# Nanobody substitutions against a HIT domain-containing protein

The target is a HIT domain-containing protein from Thermofilaceae.

Target sequence: MRDCVFCAIARGEEEAFIIYKDDLLIAFLDKFPVSVGHVLIAPIKHFTNIFDMPEDIIGEAFILAKRVAEAQSRGLGAQGVKILMNNNREAGQEIMHAHIHVIPYGVPRRGRLQLSRDEGEEVARILREALV

Starting nanobody, numbered sequentially along the chain: QVQLVESGGGMVQPGGSLRLSCAASGFTFSSYEMSWVRRAPGKGPEWVSDIDSDGSDTYYADSVKGRFTISRDNAKNTLYLQMNSLKPEDTALYYCVKFNIGAKKITLSWGQGTQVTVSS

The predicted pose of the binder on its target:
């Protein structure tokens, strides 16, 4: 979708700190992280929320969320991980492209300050190396 | 060992200005992003500003955008925060912060902090 920033990231037309990409899914750092290593997982194709996502893509997305959580533990020392999805504006969805938050805990909190280039590059490198 | 020593705090009236400094030692300062974090009375820490290792990019919390300017002098191993148009809400202990990336862990080094008090 042309007006969607997550679609643009999936096409390589918008800068992002990408952790993982395949034909179905992309994982990248949140630009306004709650904590160091806060990851978003989104389908490559544009779906608005959980209600219009195909069930097979939902399944694959949560399998990837587990892999990311494991990488956050191994690479960043996360002691806990929150996995959540906001569906529609009423539940706090701000970008109308379906995405799952994978938020590590027991690492420094960032308070939604904009992700710096240096932090983004270093954290993405660590998570890529830790992802299996 | 990593040492971060903040200075430049004080009392100032609303609308005033202060410049904070942080003297860094015990690591290669120019290789690391640096941050200012503040802690107001009765509140948890708030990340105020970040600056990339070479000073090329800066980042600000919405509450301070347009009023605060982070900068660094890598030749002097010093981080700065220029604070203009100060408000009572800016009253806090201000800390210079460095990320430590070790074996499978990210931790923080903090200075002792410098107090900024904005009151009529």
């Amino acid at each position: 979708m042309r007006d969607c920033v997550f679609c643009a990231i999936a096409r390589g037309e918008e800068e992002a700190f990408i952790i993982y990409k395949d034909d179905l899914l992309i994982a990248f750092l949140d630009k306004f992280p709650v904590s160091v290593g806060h990851v978003l997982i989104a389908p490559i194709k544009h779906f608005t929320n959980i209600f219009d996502m195909p069930e097979d893509i939902i399944g694959e997305a949560f399998i990837l969320a587990k892999r990311v959580a494991e990488a956050q533990s191994r690479g960043l020392g996360a002691q806990g991980v929150k996995i959540l999805m906001n569906n529609n504006r009423e539940a706090g969805q701000e970008i109308m492209h379906a995405h799952i938050h994978v938020i590590p805990y027991g690492v420094p909190r960032r308070g939604r300050l904009q992700l710096s280039r240096d932090e983004g590059e270093e954290v993405a490198r660590i998570l890529r190396e830790a992802l299996v | 060992q990593v040492q971060l020593v903040e200075s430049g705090g004080g009392m100032v009236q609303p609308g005033g200005s202060l410049r904070l400094s942080c003297a860094a030692s015990g690591f290669t300062f120019s290789s690391y992003e640096m941050s200012w974090v503040r802690r107001a009375p009765g509140k948890g820490p708030e990340w105020v500003s970040d600056i990339d290792s070479d000073g090329s990019d800066t980042y600000y919390a919405d509450s301070v955008k347009g009023r605060f300017t982070i900068s660094r002098d890598n030749a002097k191993n010093t981080l700065y925060l220029q604070m203009n148009s100060l408000k009572p809400e800016d009253t806090a202990l201000y800390y210079c912060v460095k990320f430590n990336i070790g074996a499978k862990k990210i931790t923080l080094s903090w200075g002792q902090g410098t107090q900024v008090t904005v009151s009529s």

All structures and changes in binding described here are computed predictions, not measurements.

## Across the three CDRs

What follows from changing the nanobody's E to I at position 33 (CDR1) and I to Y at position 101 (CDR3)?

Predicted binding is stronger, and this design becomes the current lead. I33 gives up hydrogen bonds to target S116 and E119 but still rests against D118 and E119, now without a repelling negative charge. Y101 keeps the contact with target E122 and also reaches I126. Either substitution could be responsible.

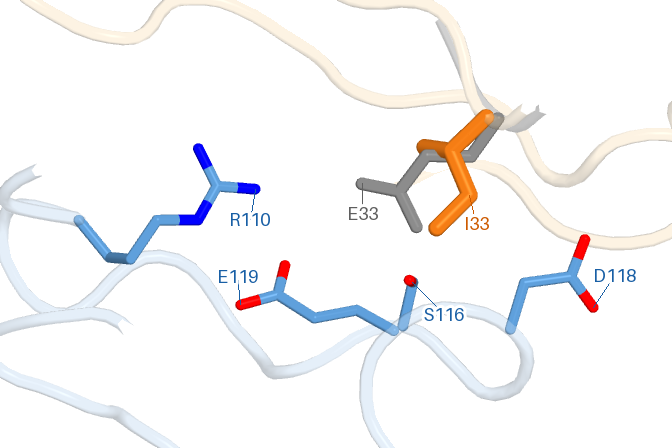
E to I at position 33 near target S116, D118 and E119, with the old side chain gray, the new orange and target residues blue. The close-ups each come from a single predicted structure, whose polar contacts are dashed; the text counts only contacts that most of the models share.

How does F to E at position 99, in CDR3, fare?

It is expected to reduce affinity sharply. F99 lies against target P108 and R110, whereas the variant cannot be placed reliably. A charged carboxylate probably substitutes poorly for the ring's nonpolar surface, even near an arginine.

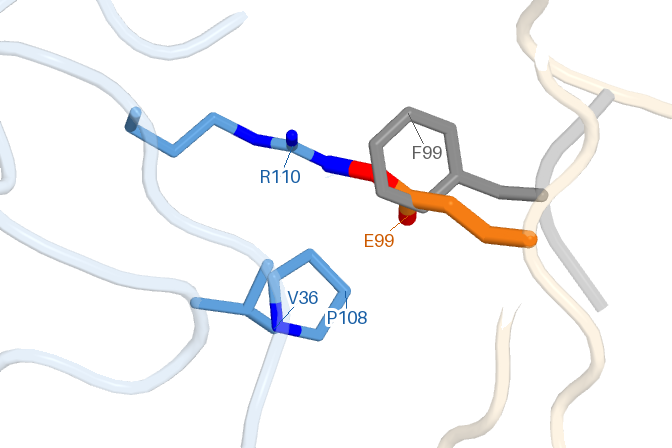
F to E at position 99, with target V36, P108 and R110.

What about S to H at position 53, in CDR2?

Predicted binding is much weaker, with no dependable bound structure. S53 hydrogen-bonds to target D118 through both backbone and side chain, a close arrangement that may leave no room for a ring.

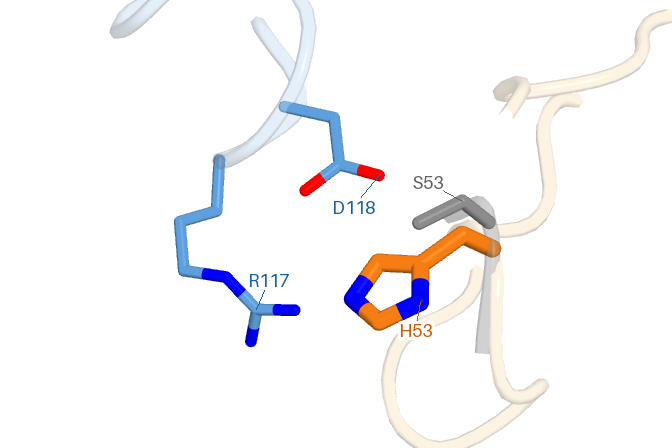
S to H at position 53, overlaid on the lead's pose beside target R117 and D118.

Does S to N at position 56, also in CDR2, matter?

It is predicted to boost binding and is carried forward. S56 hydrogen-bonds to target R117, while N56 has no consistent target partner, so the contacts do not explain the gain.

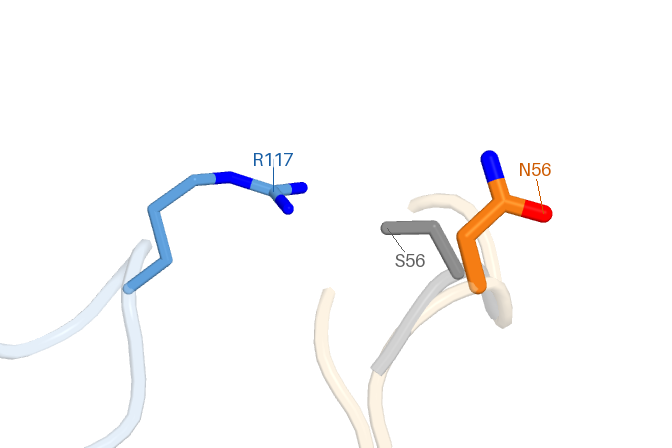
S to N at position 56, beside target R117.

What happens with Y to M at position 59, in CDR2?

This design is predicted to diminish binding greatly, and its placement is uncertain. Y59 sits against target Q114 and S116 and hydrogen-bonds to the R117 backbone. Flexible methionine has neither the flat ring nor the hydroxyl, which may explain the loss.

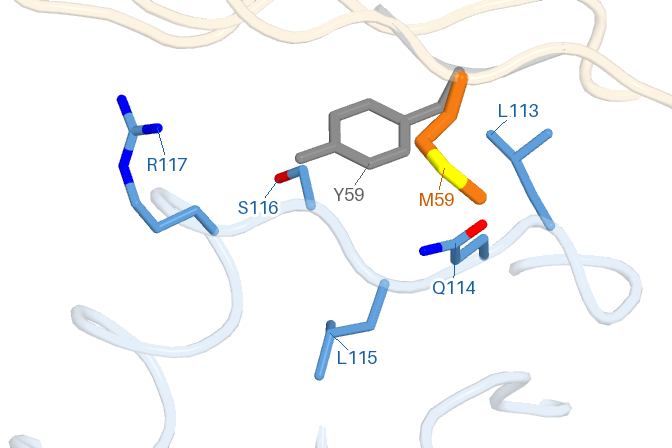
Y to M at position 59, overlaid on the lead's pose along target L113 to R117.

And Y to H at position 101?

Predicted binding is far weaker. In the current lead Y101 leans on target E122, but the variant finds no convincing fit. Histidine may be too small and polar to cover this part of the target's helix.

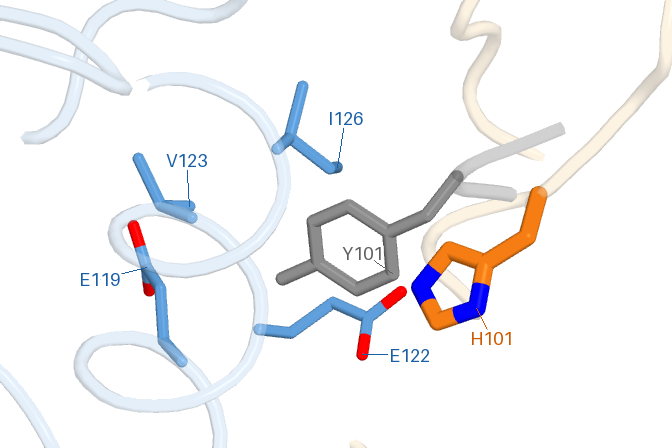
Y to H at position 101, overlaid on the lead's pose near target E122, V123 and I126.

## CDR1 and CDR2

What comes of pairing S to M at position 53 with Y to F at position 59?

Together they are expected to reduce affinity greatly, and no reliable complex emerges. Both remove a hydroxyl, probably costing hydrogen bonds to target D118 and the R117 backbone, though their effects cannot be separated.

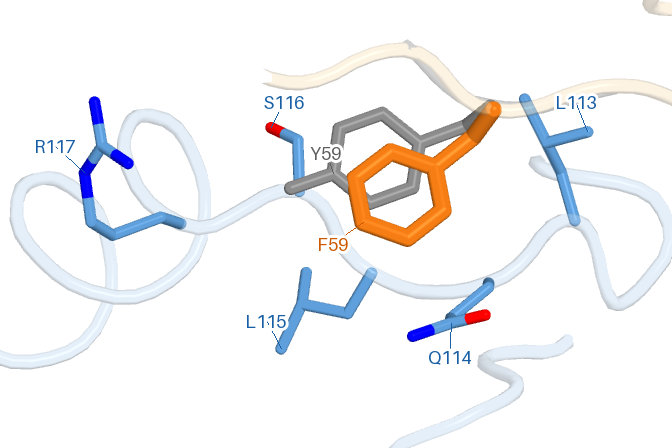
Y to F at position 59, overlaid on the lead's pose along target L113 to R117.

How does I to S at position 33 compare with the current lead?

It is expected to enhance affinity and joins N56 and Y101 in the lead. S33 still touches target D118 but no longer E119, and the binder's F99 regains a contact with target V36. A small, uncharged polar residue may suit this acidic patch better than a branched hydrophobic one.

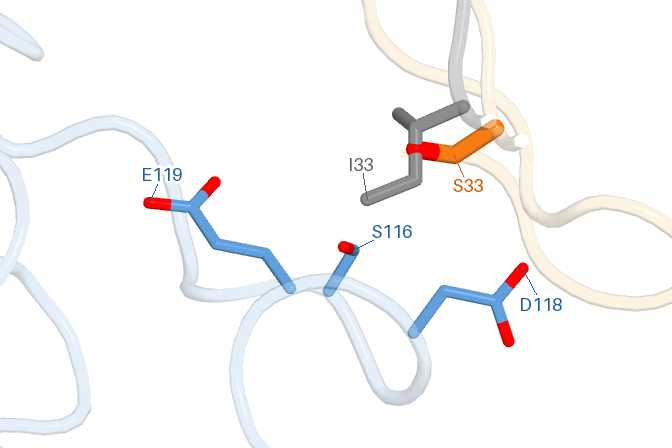
I to S at position 33, with target S116, D118 and E119.

## The aromatic contacts

What does Y to F at position 101 do?

Predicted binding is essentially unchanged, so Y101 stays. F101 keeps target E122 and I126 as neighbours and adds V123, while the binder's I106 picks up target V107. This suggests that the six-membered ring matters more here than the hydroxyl.

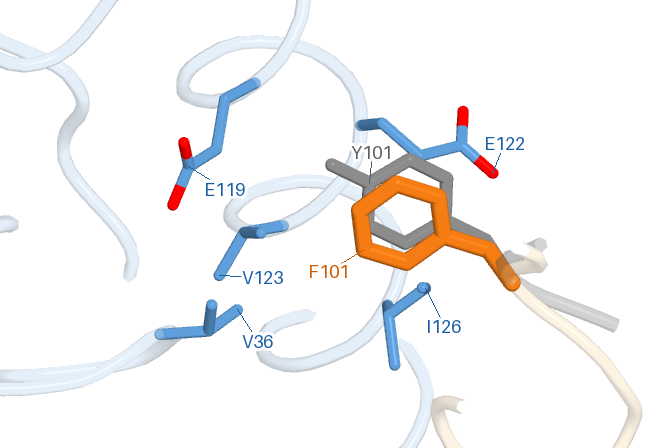
Y to F at position 101, near target E122, V123 and I126.

What if Y to H at position 59 accompanies F to I at position 99?

Expected affinity stays about level, and neither substitution is kept. H59 lies against target L113, Q114 and S116, hydrogen-bonding to Q114 instead of R117. I99 only grazes target R110 and E119, losing the ring's packing. Meanwhile, binder S33 trades packing for a hydrogen bond to target D118, and binder D52 and D57 bond to the target's R117 backbone. These polar gains may offset the lost packing.

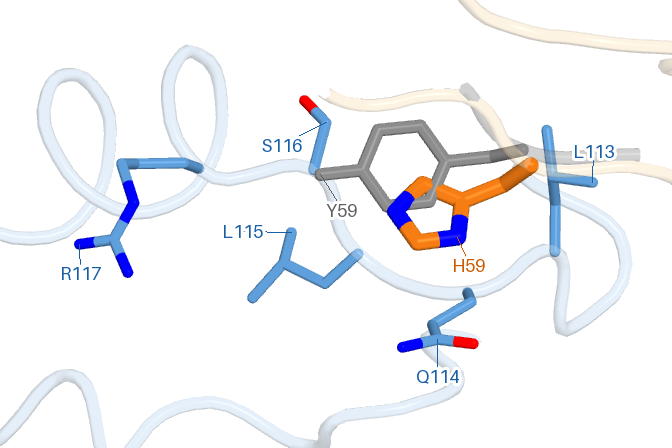
Y to H at position 59, along target L113 to R117.

## CDR3 and the far end of CDR2

What is the effect of K to H at position 104 plus I to Y at position 106, both in CDR3?

The pair is predicted to diminish binding severely, leaving the bound arrangement unresolved. K104 only skims target R74 to G77, but I106 nestles among target V36, L76 and P108 and makes a backbone hydrogen bond with L76. Tyrosine may overfill that nonpolar site, although H104 could also contribute.

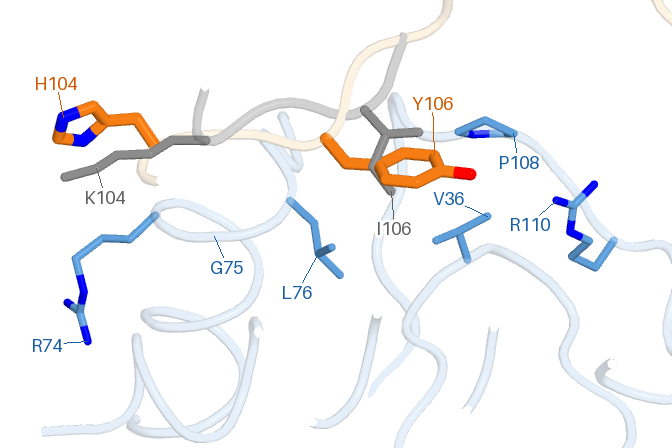
K to H at position 104 and I to Y at position 106, near target V36, R74, L76 and P108.

Where does Y to A at position 59 leave the design?

Predicted binding is much weaker. A59 touches only target L113, losing Q114, S116 and the R117 hydrogen bond. New hydrogen bonds from binder S33 to target D118 and from binder D52 to target R117 apparently cannot make up for the missing ring.

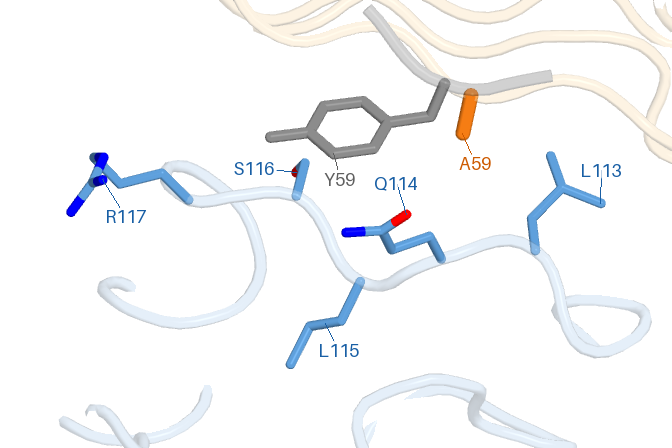
Y to A at position 59, along target L113 to R117.

How about L to F at position 108, in CDR3?

This substitution is expected to reduce affinity steeply. L108 rests on target P108, and the variant has no trustworthy placement. Both side chains are hydrophobic, so the ring's size or shape is the likelier problem.

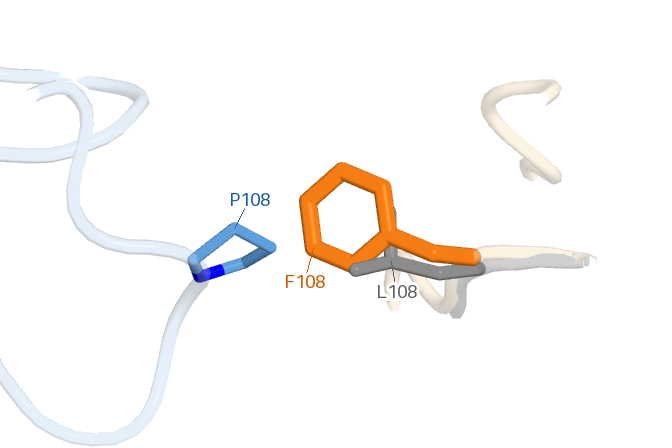
L to F at position 108, overlaid on the lead's pose beside target P108.

What results from K to D at position 104?

Predicted binding is far weaker. Like lysine, aspartate merely brushes target R74 to G77, now with S73 too, so the contacts offer little explanation. Possibly a negative charge is unwelcome near the backbone carbonyls where that target helix ends.

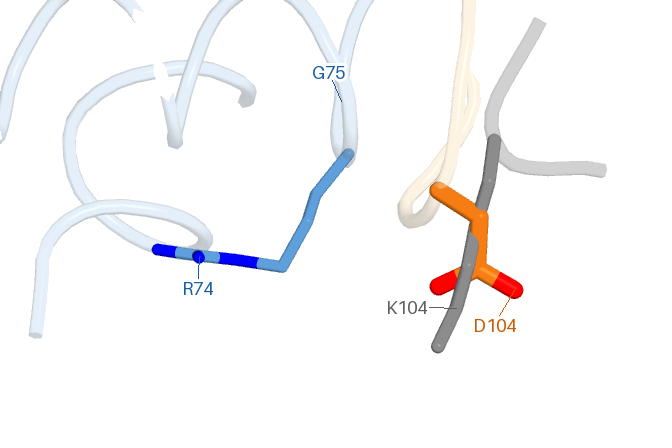
K to D at position 104, with target R74 and G75.

## Around target D118

How do S to H at position 33 and S to L at position 53 fare together?

They are predicted to diminish binding greatly, with no clear bound orientation. Both serines contact target D118. Larger residues may crowd it, and leucine cannot form S53's side-chain hydrogen bond, but neither substitution is tested alone.

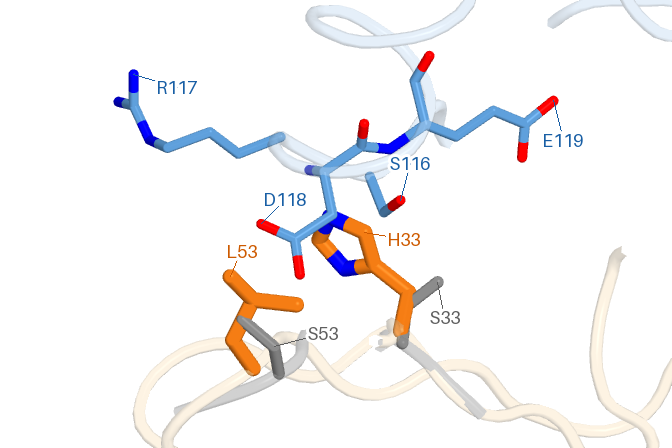
S to H at position 33 and S to L at position 53, overlaid on the lead's pose along target S116 to E119.

What does D to S at position 52, in CDR2, bring?

Predicted binding is much weaker, and the complex becomes uncertain. D52 fits against target R117 and D118 and hydrogen-bonds to the D118 backbone. Those interactions seem to outweigh any repulsion between the two aspartates.

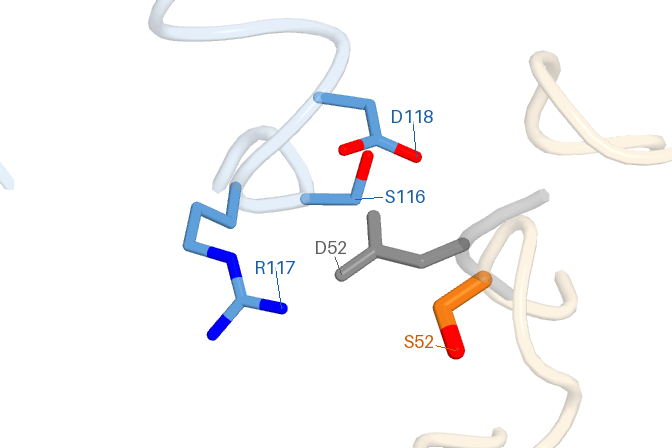
D to S at position 52, with target S116, R117 and D118.

## The whole interface

The best design differs from the start by E to S at position 33, S to N at position 56 and I to Y at position 101. Its predicted binding is far stronger, and its modelled interface is well defined.

Its sequence is: QVQLVESGGGMVQPGGSLRLSCAASGFTFSSYSMSWVRRAPGKGPEWVSDIDSDGNDTYYADSVKGRFTISRDNAKNTLYLQMNSLKPEDTALYYCVKFNYGAKKITLSWGQGTQVTVSS

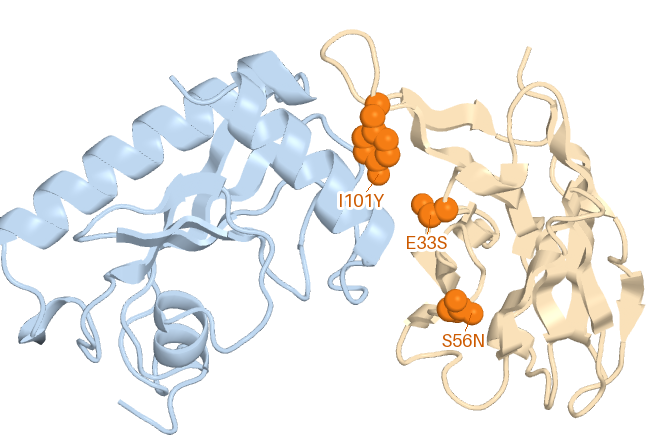
The final complex, with the target pale blue, the binder pale orange and side chains that differ from the start as orange spheres.

Along target Q114 to E119, the predictions favor a close polar fit from the binder: small serines at 33 and 53, aspartate at 52, and a hydrogen-bonding ring at 59. Tyrosine serves there, and histidine is tolerated alongside I99. Asparagine is preferred to serine at 56, for unclear reasons.

In CDR3 they favor well-sized nonpolar surfaces: F99, I106 and L108 around target P108, and tyrosine or phenylalanine at 101 against target E122 and I126. Binder W47 and D50, never varied, engage target R110 through packing and a salt bridge, respectively.

The predictions disfavor bulky residues at binder position 53, serine at 52, methionine or alanine at 59, acidic residues at 99 or 104, histidine at 101, phenylalanine at 108 and possibly tyrosine at 106.